Student: The binder covers a helical stretch and a neighboring loop on a DUF2799 domain-containing protein from Gammaproteobacteria.

The target is: MLRKTNFREGWRIAGLLLAASIAGGCATMSESECINADWREVGRNDGLEGKRQTQLARHYDACIKYGITPDRDEYMAGREAGLNVYCTQDSGYWEGRNGVGYQRVCPASSEPAFLTGYRAGQSVYDAIENIRSVRGQMDSAKARIDSLEDEIRKLESPDDESDTEEKKPAGNIEDRRREIGRIEDELDSLRVLRALAVVEYTRAIEIANNLGYPEEFRLDEIL

The starting minibinder is: MSLKEALKEFGKKEGLAGIDKLDDSDDAAAFNSAFRIVSDAARSGSLDNPYEKFEQMLIEWLIKQ

Co-folded model of the target and the binder:
């Protein structure tokens, strides 16, 4: 559970409650949760997570088979209280930083503050994801080169058990060498893309730091 | 050349205050230390275009990796 912000100290629930809602993607609450529900607290937790008001309908669907109907007024009051905390710059930052989608739930009076944080956090998240994508493409290219080099080695070996009846034409080796050359050109292009992605990462860190959010460059995650 | 060597050369070339205090225990520590030094130079106005110069050095180093 990482809610390691100062405001999260007293609850540590979001991750665990989300786990309860993942059972086949259908139920948001278990039978025990429905029976024991404090609907103001259920609403507050949904508001703290920036859930749309339609989340209540999902709770209804989960609980009605146990004969439990949500208290709508209590739920909505709790949700509004949770949204007052959610619709802040800090909440926006960590939502964006964790790649969580914004459901457009904040009122006009608080949404600008939320979005200031959200855009900064999202820029860090997106920069990291872009670097990981380029690194993945580079890793795949290197693995393909290694595979082609192994194939060439097998084709050049007179002791290879798989080479029993036919001389392998030099064209098969040359085709593989040509493909290695093409992949090496691709790697050169990917090195440029990686450098540009890392520069965008440093810019995203600067913006986050200027807003007061500690972000550090993680070179070992990038190369 | 390692990233911390490149960062030290950059700081010496540009005359960045604090380069002698760079945390160079590993490349990530060196980068974060140098980035703070560059940010301080930008805030104080002590170096022309410090972010752009830092970015150019970083691009050149990364392309060789």
């Amino acid at each position: 559970m990482l809610r390691k912000t100062n405001f999260r100290e007293g609850w540590r629930i979001a991750g665990l409650l989300l786990a309860a809602s993942i059972a086949g993607g259908c139920a948001t609450m278990s039978e025990s949760e429905c029976i024991n529900a404090d609907w103001r607290e259920v609403g507050r937790n949904d508001g703290l997570e920036g859930k749309r008001q339609t989340q209540l309908a999902r709770h209804y669907d989960a609980c009605i088979k146990y004969g439990i109907t949500p208290d709508r007024d209590e739920y909505m009051a709790g949700r509004e209280a949770g949204l007052n905390v959610y619709c802040t710059q800090d909440s926006g930052y960590w939502e964006g930083r964790n790649g969580v989608g914004y459901q457009r739930v904040c009122p006009a009076s608080s949404e600008p503050a939320f979005l200031t944080g959200y855009r900064a956090g999202q820029s860090v998240y997106d920069a990291i994801e872009n670097i990981r994508s380029v690194r993945g493409q580079m890793d795949s290219a290197k693995a393909r080169i290694d595979s082609l080099e192994d194939e060439i080695r097998k084709l050049e070996s007179p002791d290879d058990e798989s080479d029993t009846e036919e001389k392998k034409p030099a064209g098969n080796i040359e085709d593989r060498r040509r493909e290695i050359g093409r992949i090496e050109d691709e790697l050169d292009s990917l090195r440029v893309l990686r450098a540009l992605a890392v520069v965008e990462y440093t810019r995203a860190i600067e913006i986050a730091n200027n807003l007061g959010y500690p972000e550090e460059f993680r070179l070992d995650e990038i190369l | 050349m390692s990233l911390k060597e490149a960062l030290k050369e950059f700081g010496k070339k540009e005359g960045l205050a604090g380069i002698d205090k760079l945390d160079d225990s590993d490349d990530a520590a060196a980068f974060n230390s140098a980035f703070r030094i560059v940010s301080d130079a930008a805030r104080s106005g002590s170096l022309d275009n410090p972010y752009e110069k830092f970015e150019q050095m970083l691009i050149e180093w990364l392309i060789k990796q």

What is that surface like?

Tutor: Its main helix offers nonpolar V192, A195, V198 and V199, then polar T202, R203 and E206. Farther along come F217, R218, L219 and L223. Every residue we discuss numbered above 65 is the target's; the rest are the binder's. All structures and outcomes here are computed, so experiments might disagree.

Student: Is F35L better, worse or the same for binding, compared with the start?

Tutor: Worse, by prediction. In binder helix 3, F35 rests against target T202 and E206. The smaller leucine keeps T202 but exchanges E206 for I205, apparently a poor trade.

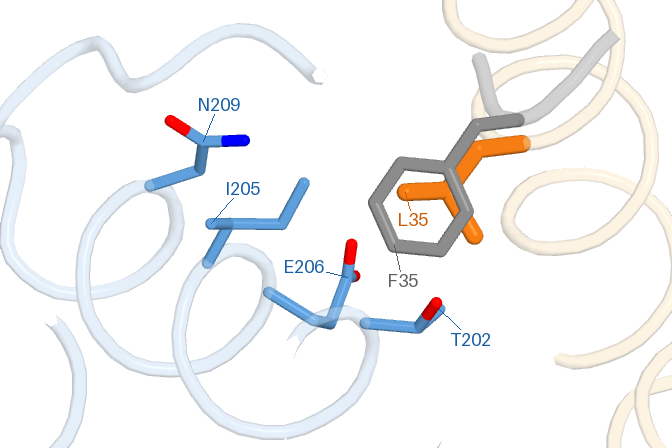
F35L, with the old side chain gray, the new one orange, and target T202, I205, E206 and N209 blue. Here and below, any dashes link polar atoms that lie close in one sampled model; the text follows the consensus of the predictions, so the two can differ.

Student: What would you expect F35Q to do to binding strength?

Tutor: Probably strengthen it. Glutamine replaces the ring's packing with a hydrogen bond to the target's T202 backbone, suggesting that a polar group suits this spot. Elsewhere, W61 gains contact with L219, while N32 stops packing against F217. This becomes the best design so far, the base for further mutations.

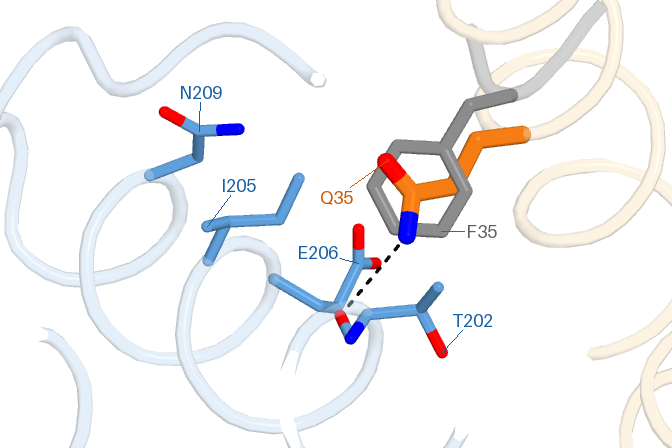
F35Q beside target T202, I205, E206 and N209.

Student: How does binding shift, if at all, with E55Y?

Tutor: Predicted binding hardly shifts. In binder helix 4, E55 touches V199 and forms a salt bridge with R203. Tyrosine instead meets T202 and F217, the binder repositions, and Q35's hydrogen bond moves to the F217 backbone. Gains may offset losses; E55 stays.

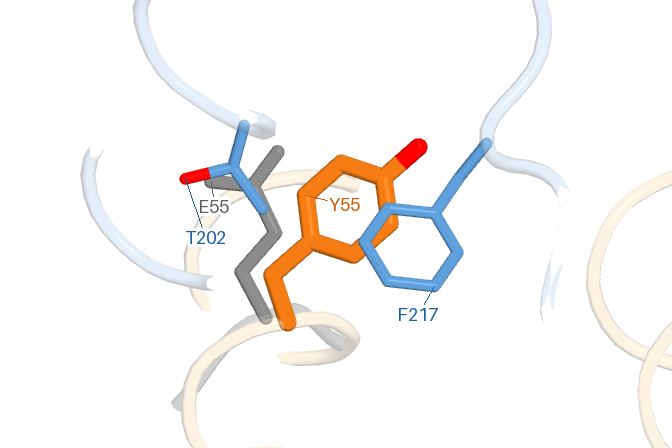
E55Y near target T202 and F217, with the old binder laid onto the new pose.

Student: How would you rate Q65K for binding?

Tutor: Very harmful, the predictions say. Q65, at the binder's end, lies against target L223. With lysine, no reliable bound arrangement emerges. Repulsion from target R194 is conceivable, but there are no new contacts to judge by.

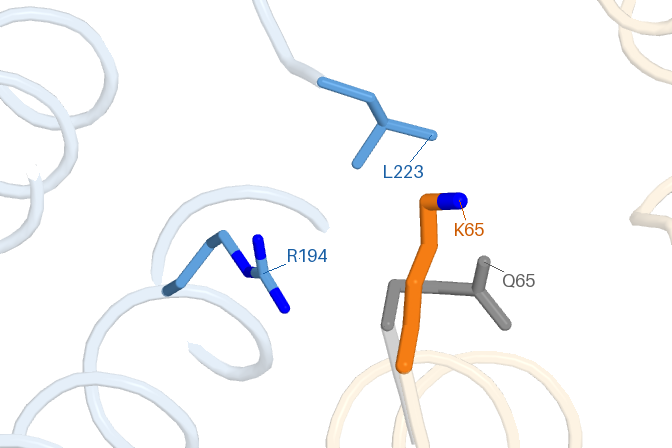
Q65K beside target R194 and L223.

Student: Does the W61I variant bind more tightly or more loosely than the best design so far?

Tutor: Far more loosely, as modelled. The tryptophan in helix 4 spans target L219 and L223. Isoleucine leaves the binder's placement uncertain, perhaps because it is too small to bridge those leucines.

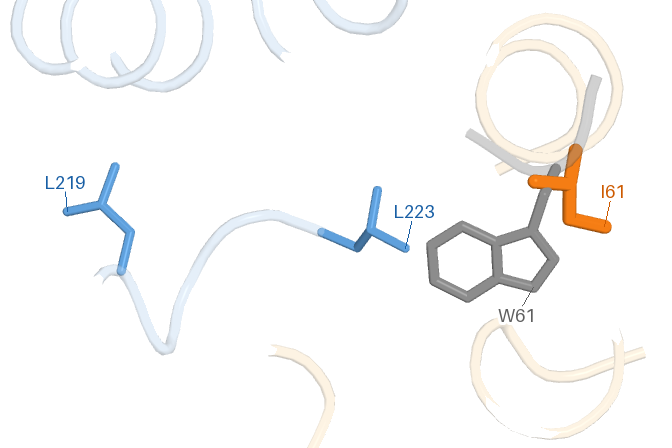
W61I beside target L219 and L223.

Student: Does I59L improve complementarity at the interface?

Tutor: No, predicted binding worsens sharply. I59 in helix 4 fits against target A195 and V199, and the variant has no convincing docking. Leucine is the same size but branches differently, so shape seems to matter here.

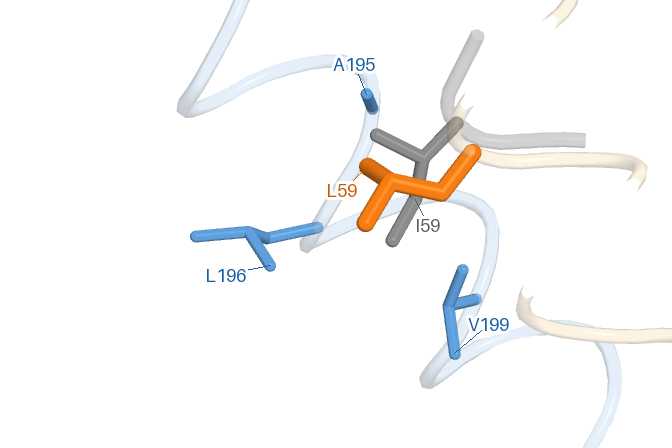
I59L beside target A195, L196 and V199.

Student: Is F31V better, worse or the same?

Tutor: Predicted to be worse. F31 in helix 3 touches both T202 on the target's helix and F217 on its loop. Valine keeps only F217, presumably for lack of reach. N32 regains its packing against F217, but W61 loses L219.

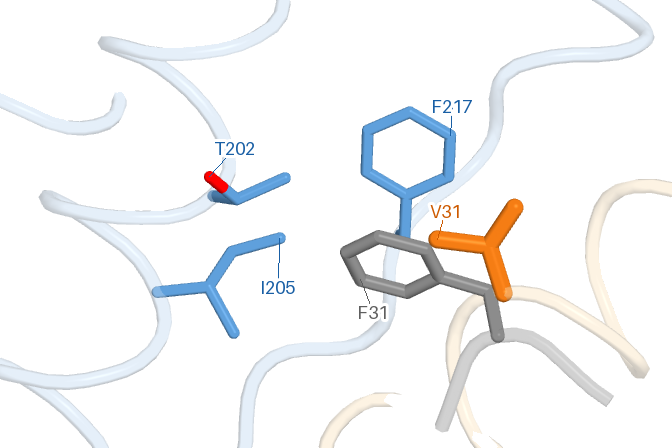
F31V beside target T202, I205 and F217.

Student: What should I63E do to binding strength?

Tutor: It is expected to weaken it greatly. I63 in helix 4 covers target V192, and with glutamate the complex cannot be placed with confidence. A charge probably gains little against that valine to repay shedding its water.

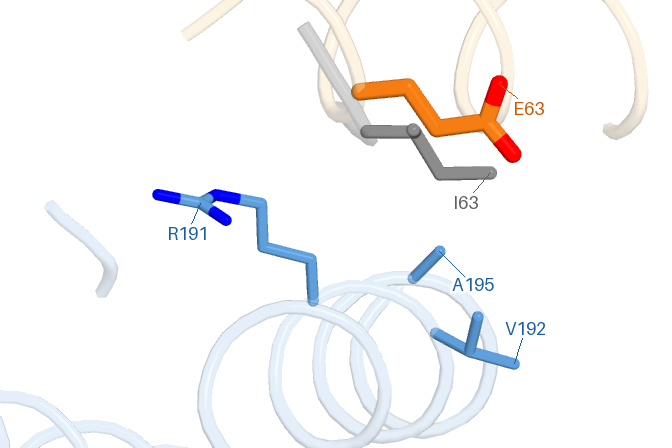
I63E beside target R191, V192 and A195.

Student: Which way, if any, does F31S shift binding?

Tutor: Steeply downward, in the prediction. The ring touching T202 and F217 is gone, and no dependable arrangement remains. Small, polar serine fares worse than valine, suggesting that this position needs nonpolar bulk.

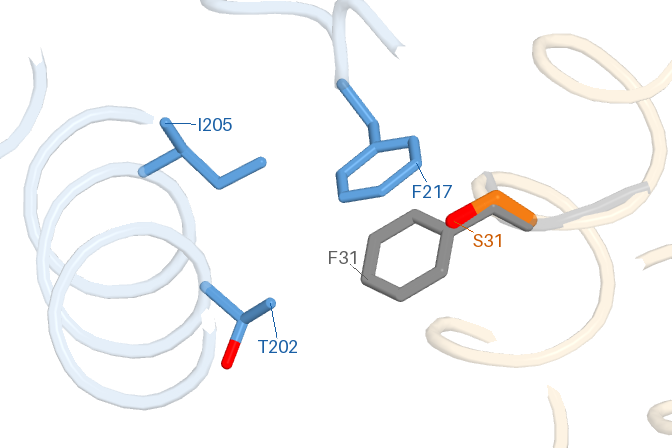
F31S laid onto the earlier design's pose, near target T202, I205 and F217.

Student: How does Q35M rate?

Tutor: Most likely harmful to modelled binding. Methionine touches I205 but gives up the hydrogen bond to T202. N32 gains packing with F217 and L58 with V198, while W61 loses L219. Glutamine outdoes all three nonpolar residues seen here, which points to its amide.

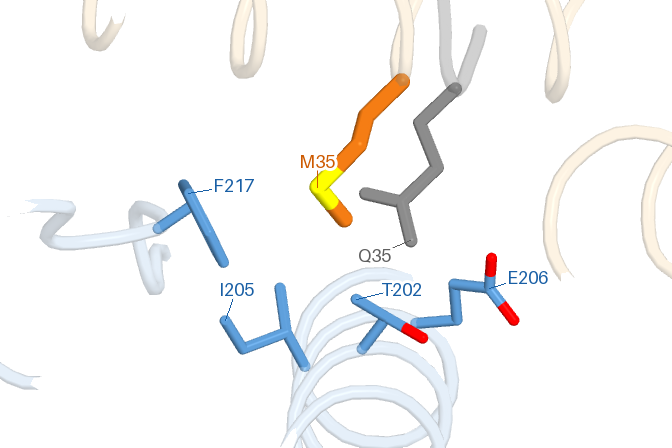
Q35M beside target T202, I205, E206 and F217.

Student: Does the A28D variant bind more tightly or more loosely?

Tutor: Much more tightly, by prediction. A28 in helix 3 only grazes F217. Aspartate lies against R218 and hydrogen-bonds to the L219 backbone, and its negative charge plausibly suits the arginine. Binder S39 also gains a hydrogen bond to E206, and N32 packs against F217 again. F35Q/A28D is now the best design so far.

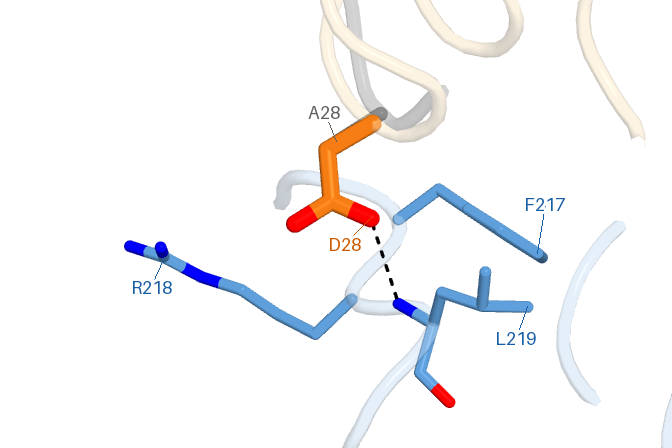
A28D beside target F217, R218 and L219.

Student: Does L3F improve the fit?

Tutor: No, computed binding worsens. L3 in binder helix 1 touches F217, while phenylalanine reaches both F217 and L219. The contacts don't explain the decline, but they show that touching more is no guarantee.

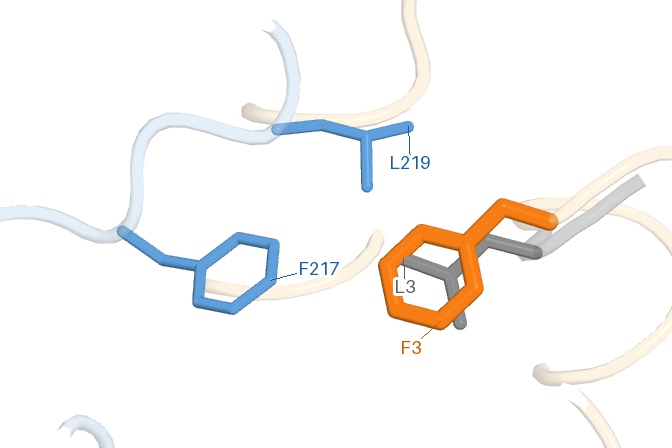
L3F beside target F217 and L219.

Student: Is D28Q better than the best design so far, worse or the same?

Tutor: Far worse, as predicted. Glutamine hydrogen-bonds to the F217 and L219 backbones, but lacks aspartate's charge and its contact with R218. L3 also loses F217, D27 loses L219, and F31 loses T202. Backbone bonding alone appears insufficient.

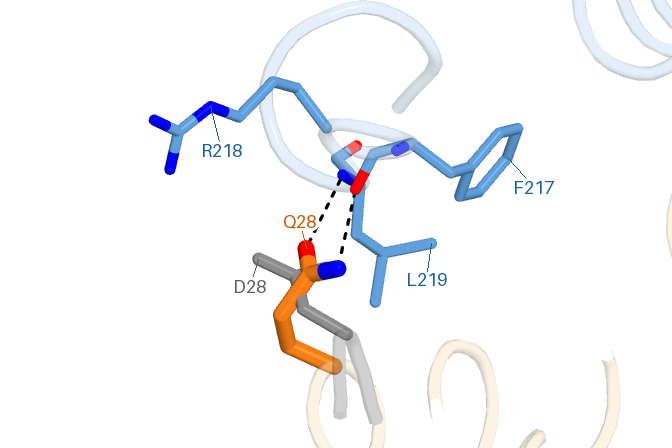
D28Q beside target F217, R218 and L219.

Student: What would you expect E55W to do to binding?

Tutor: Probably weaken it. Tryptophan trades V199 and the R203 salt bridge for T202, I205 and F217. The binder moves, bringing L3 and F31 onto L219 but taking D28 off R218. That loss may explain why this ring costs more than tyrosine does in the design without D28.

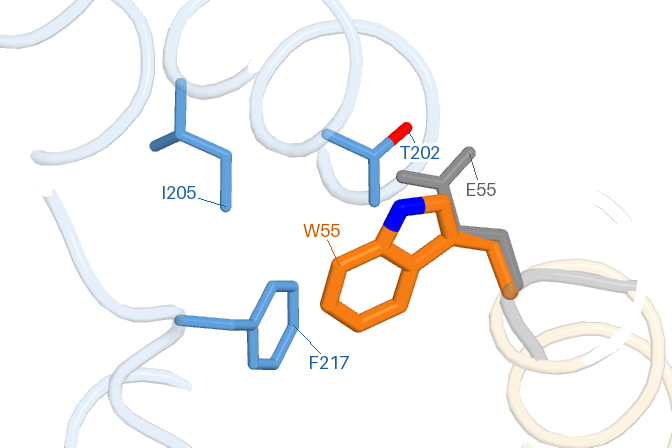
E55W near target T202, I205 and F217, with the old binder laid onto the new pose.

Student: How does binding shift, if at all, with D28M?

Tutor: Far downward, as computed. Methionine touches F217 and R218 but loses the hydrogen bond to L219, and L3 parts from F217. Taken with alanine and glutamine, this suggests that the site rewards a short, negative hydrogen-bond acceptor.

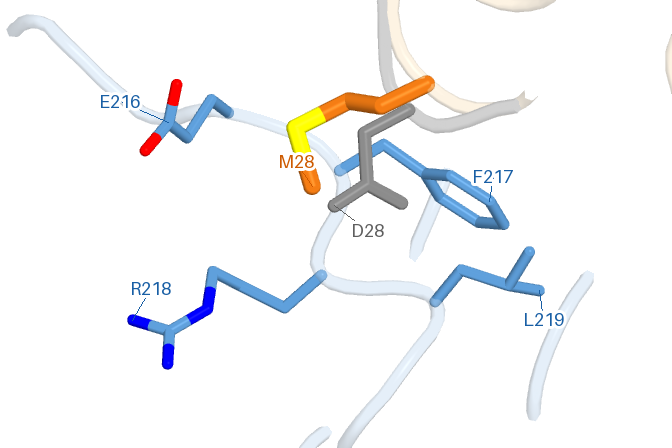
D28M beside target E216, F217, R218 and L219.

Student: How would you rate N32K?

Tutor: Harmful, going by the prediction. N32 in helix 3 nestles against E216 and F217 and hydrogen-bonds to the latter's backbone. Lysine might seem a partner for E216, yet it finds no lasting contact, which probably accounts for the drop. S39 also loses its bond to E206.

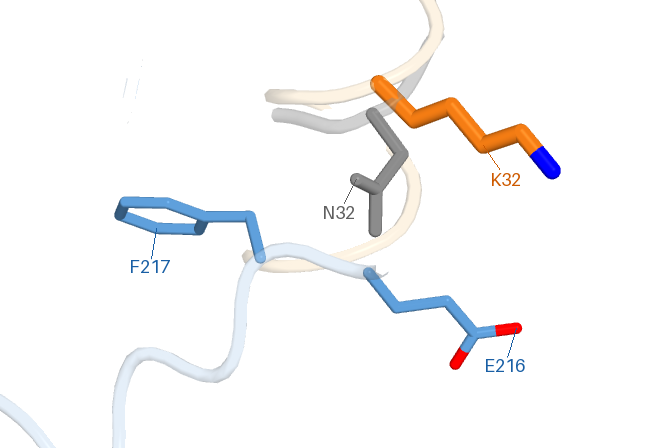
N32K beside target E216 and F217.

Student: Does the Y51R variant bind more tightly or more loosely?

Tutor: More tightly, as modelled. Y51 in helix 4 hydrogen-bonds to target E206. Arginine makes a salt bridge with the same partner, and the added charge attraction likely helps. This mutation is kept.

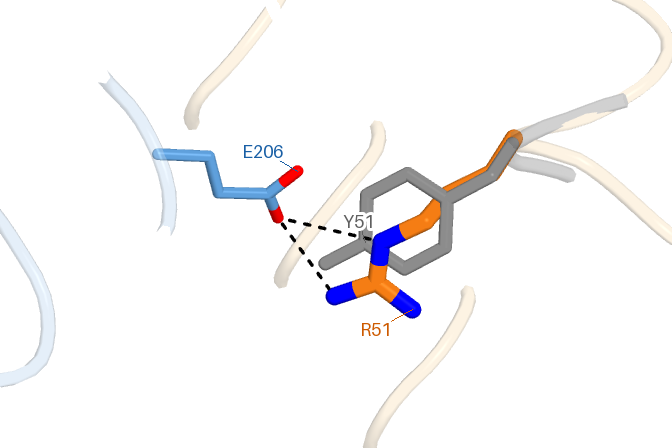
Y51R beside target E206.

Student: Which design is best overall?

Tutor: A28D/F35Q/Y51R, predicted to bind far better than the start. Its interface is modelled with confidence and includes a salt bridge from D28 to target R218.

Its sequence is: MSLKEALKEFGKKEGLAGIDKLDDSDDDAAFNSAQRIVSDAARSGSLDNPREKFEQMLIEWLIKQ

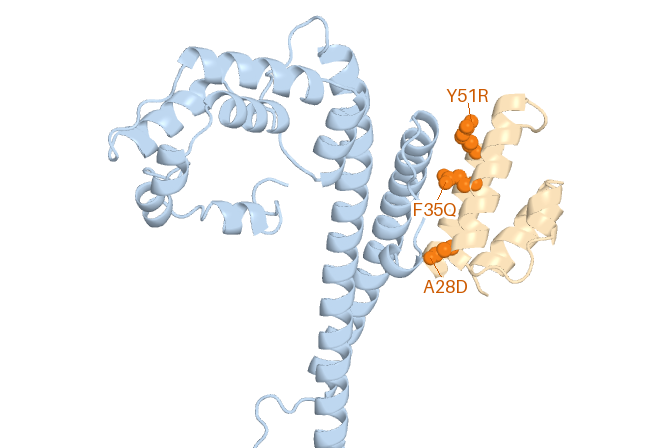
The whole final complex, with the target pale blue, the binder pale orange, and side chains that differ from the start as orange spheres.

Student: So what does this target want from a binder?

Tutor: The predictions favor well-shaped nonpolar contacts alongside specific polar ones. On the binder, the nonpolar set is F31 across T202 and F217, I59 against A195 and V199, W61 over L219 and L223, and I63 on V192. For the target's loop, they favor aspartate at 28 and asparagine at 32, with Q65 kept beside L223. For its helix, they favor glutamine at 35 bonding to the T202 backbone and arginine at 51 pairing with E206. At 55, glutamate pairs with R203, though tyrosine does about as well in an earlier design.

They disfavor shrinking the rings at 31 and 61, changing the branching at 59, adding charge as in N32K, I63E or Q65K, placing nonpolar residues at 35, giving up the aspartate at 28, and adding bulk as in L3F or E55W.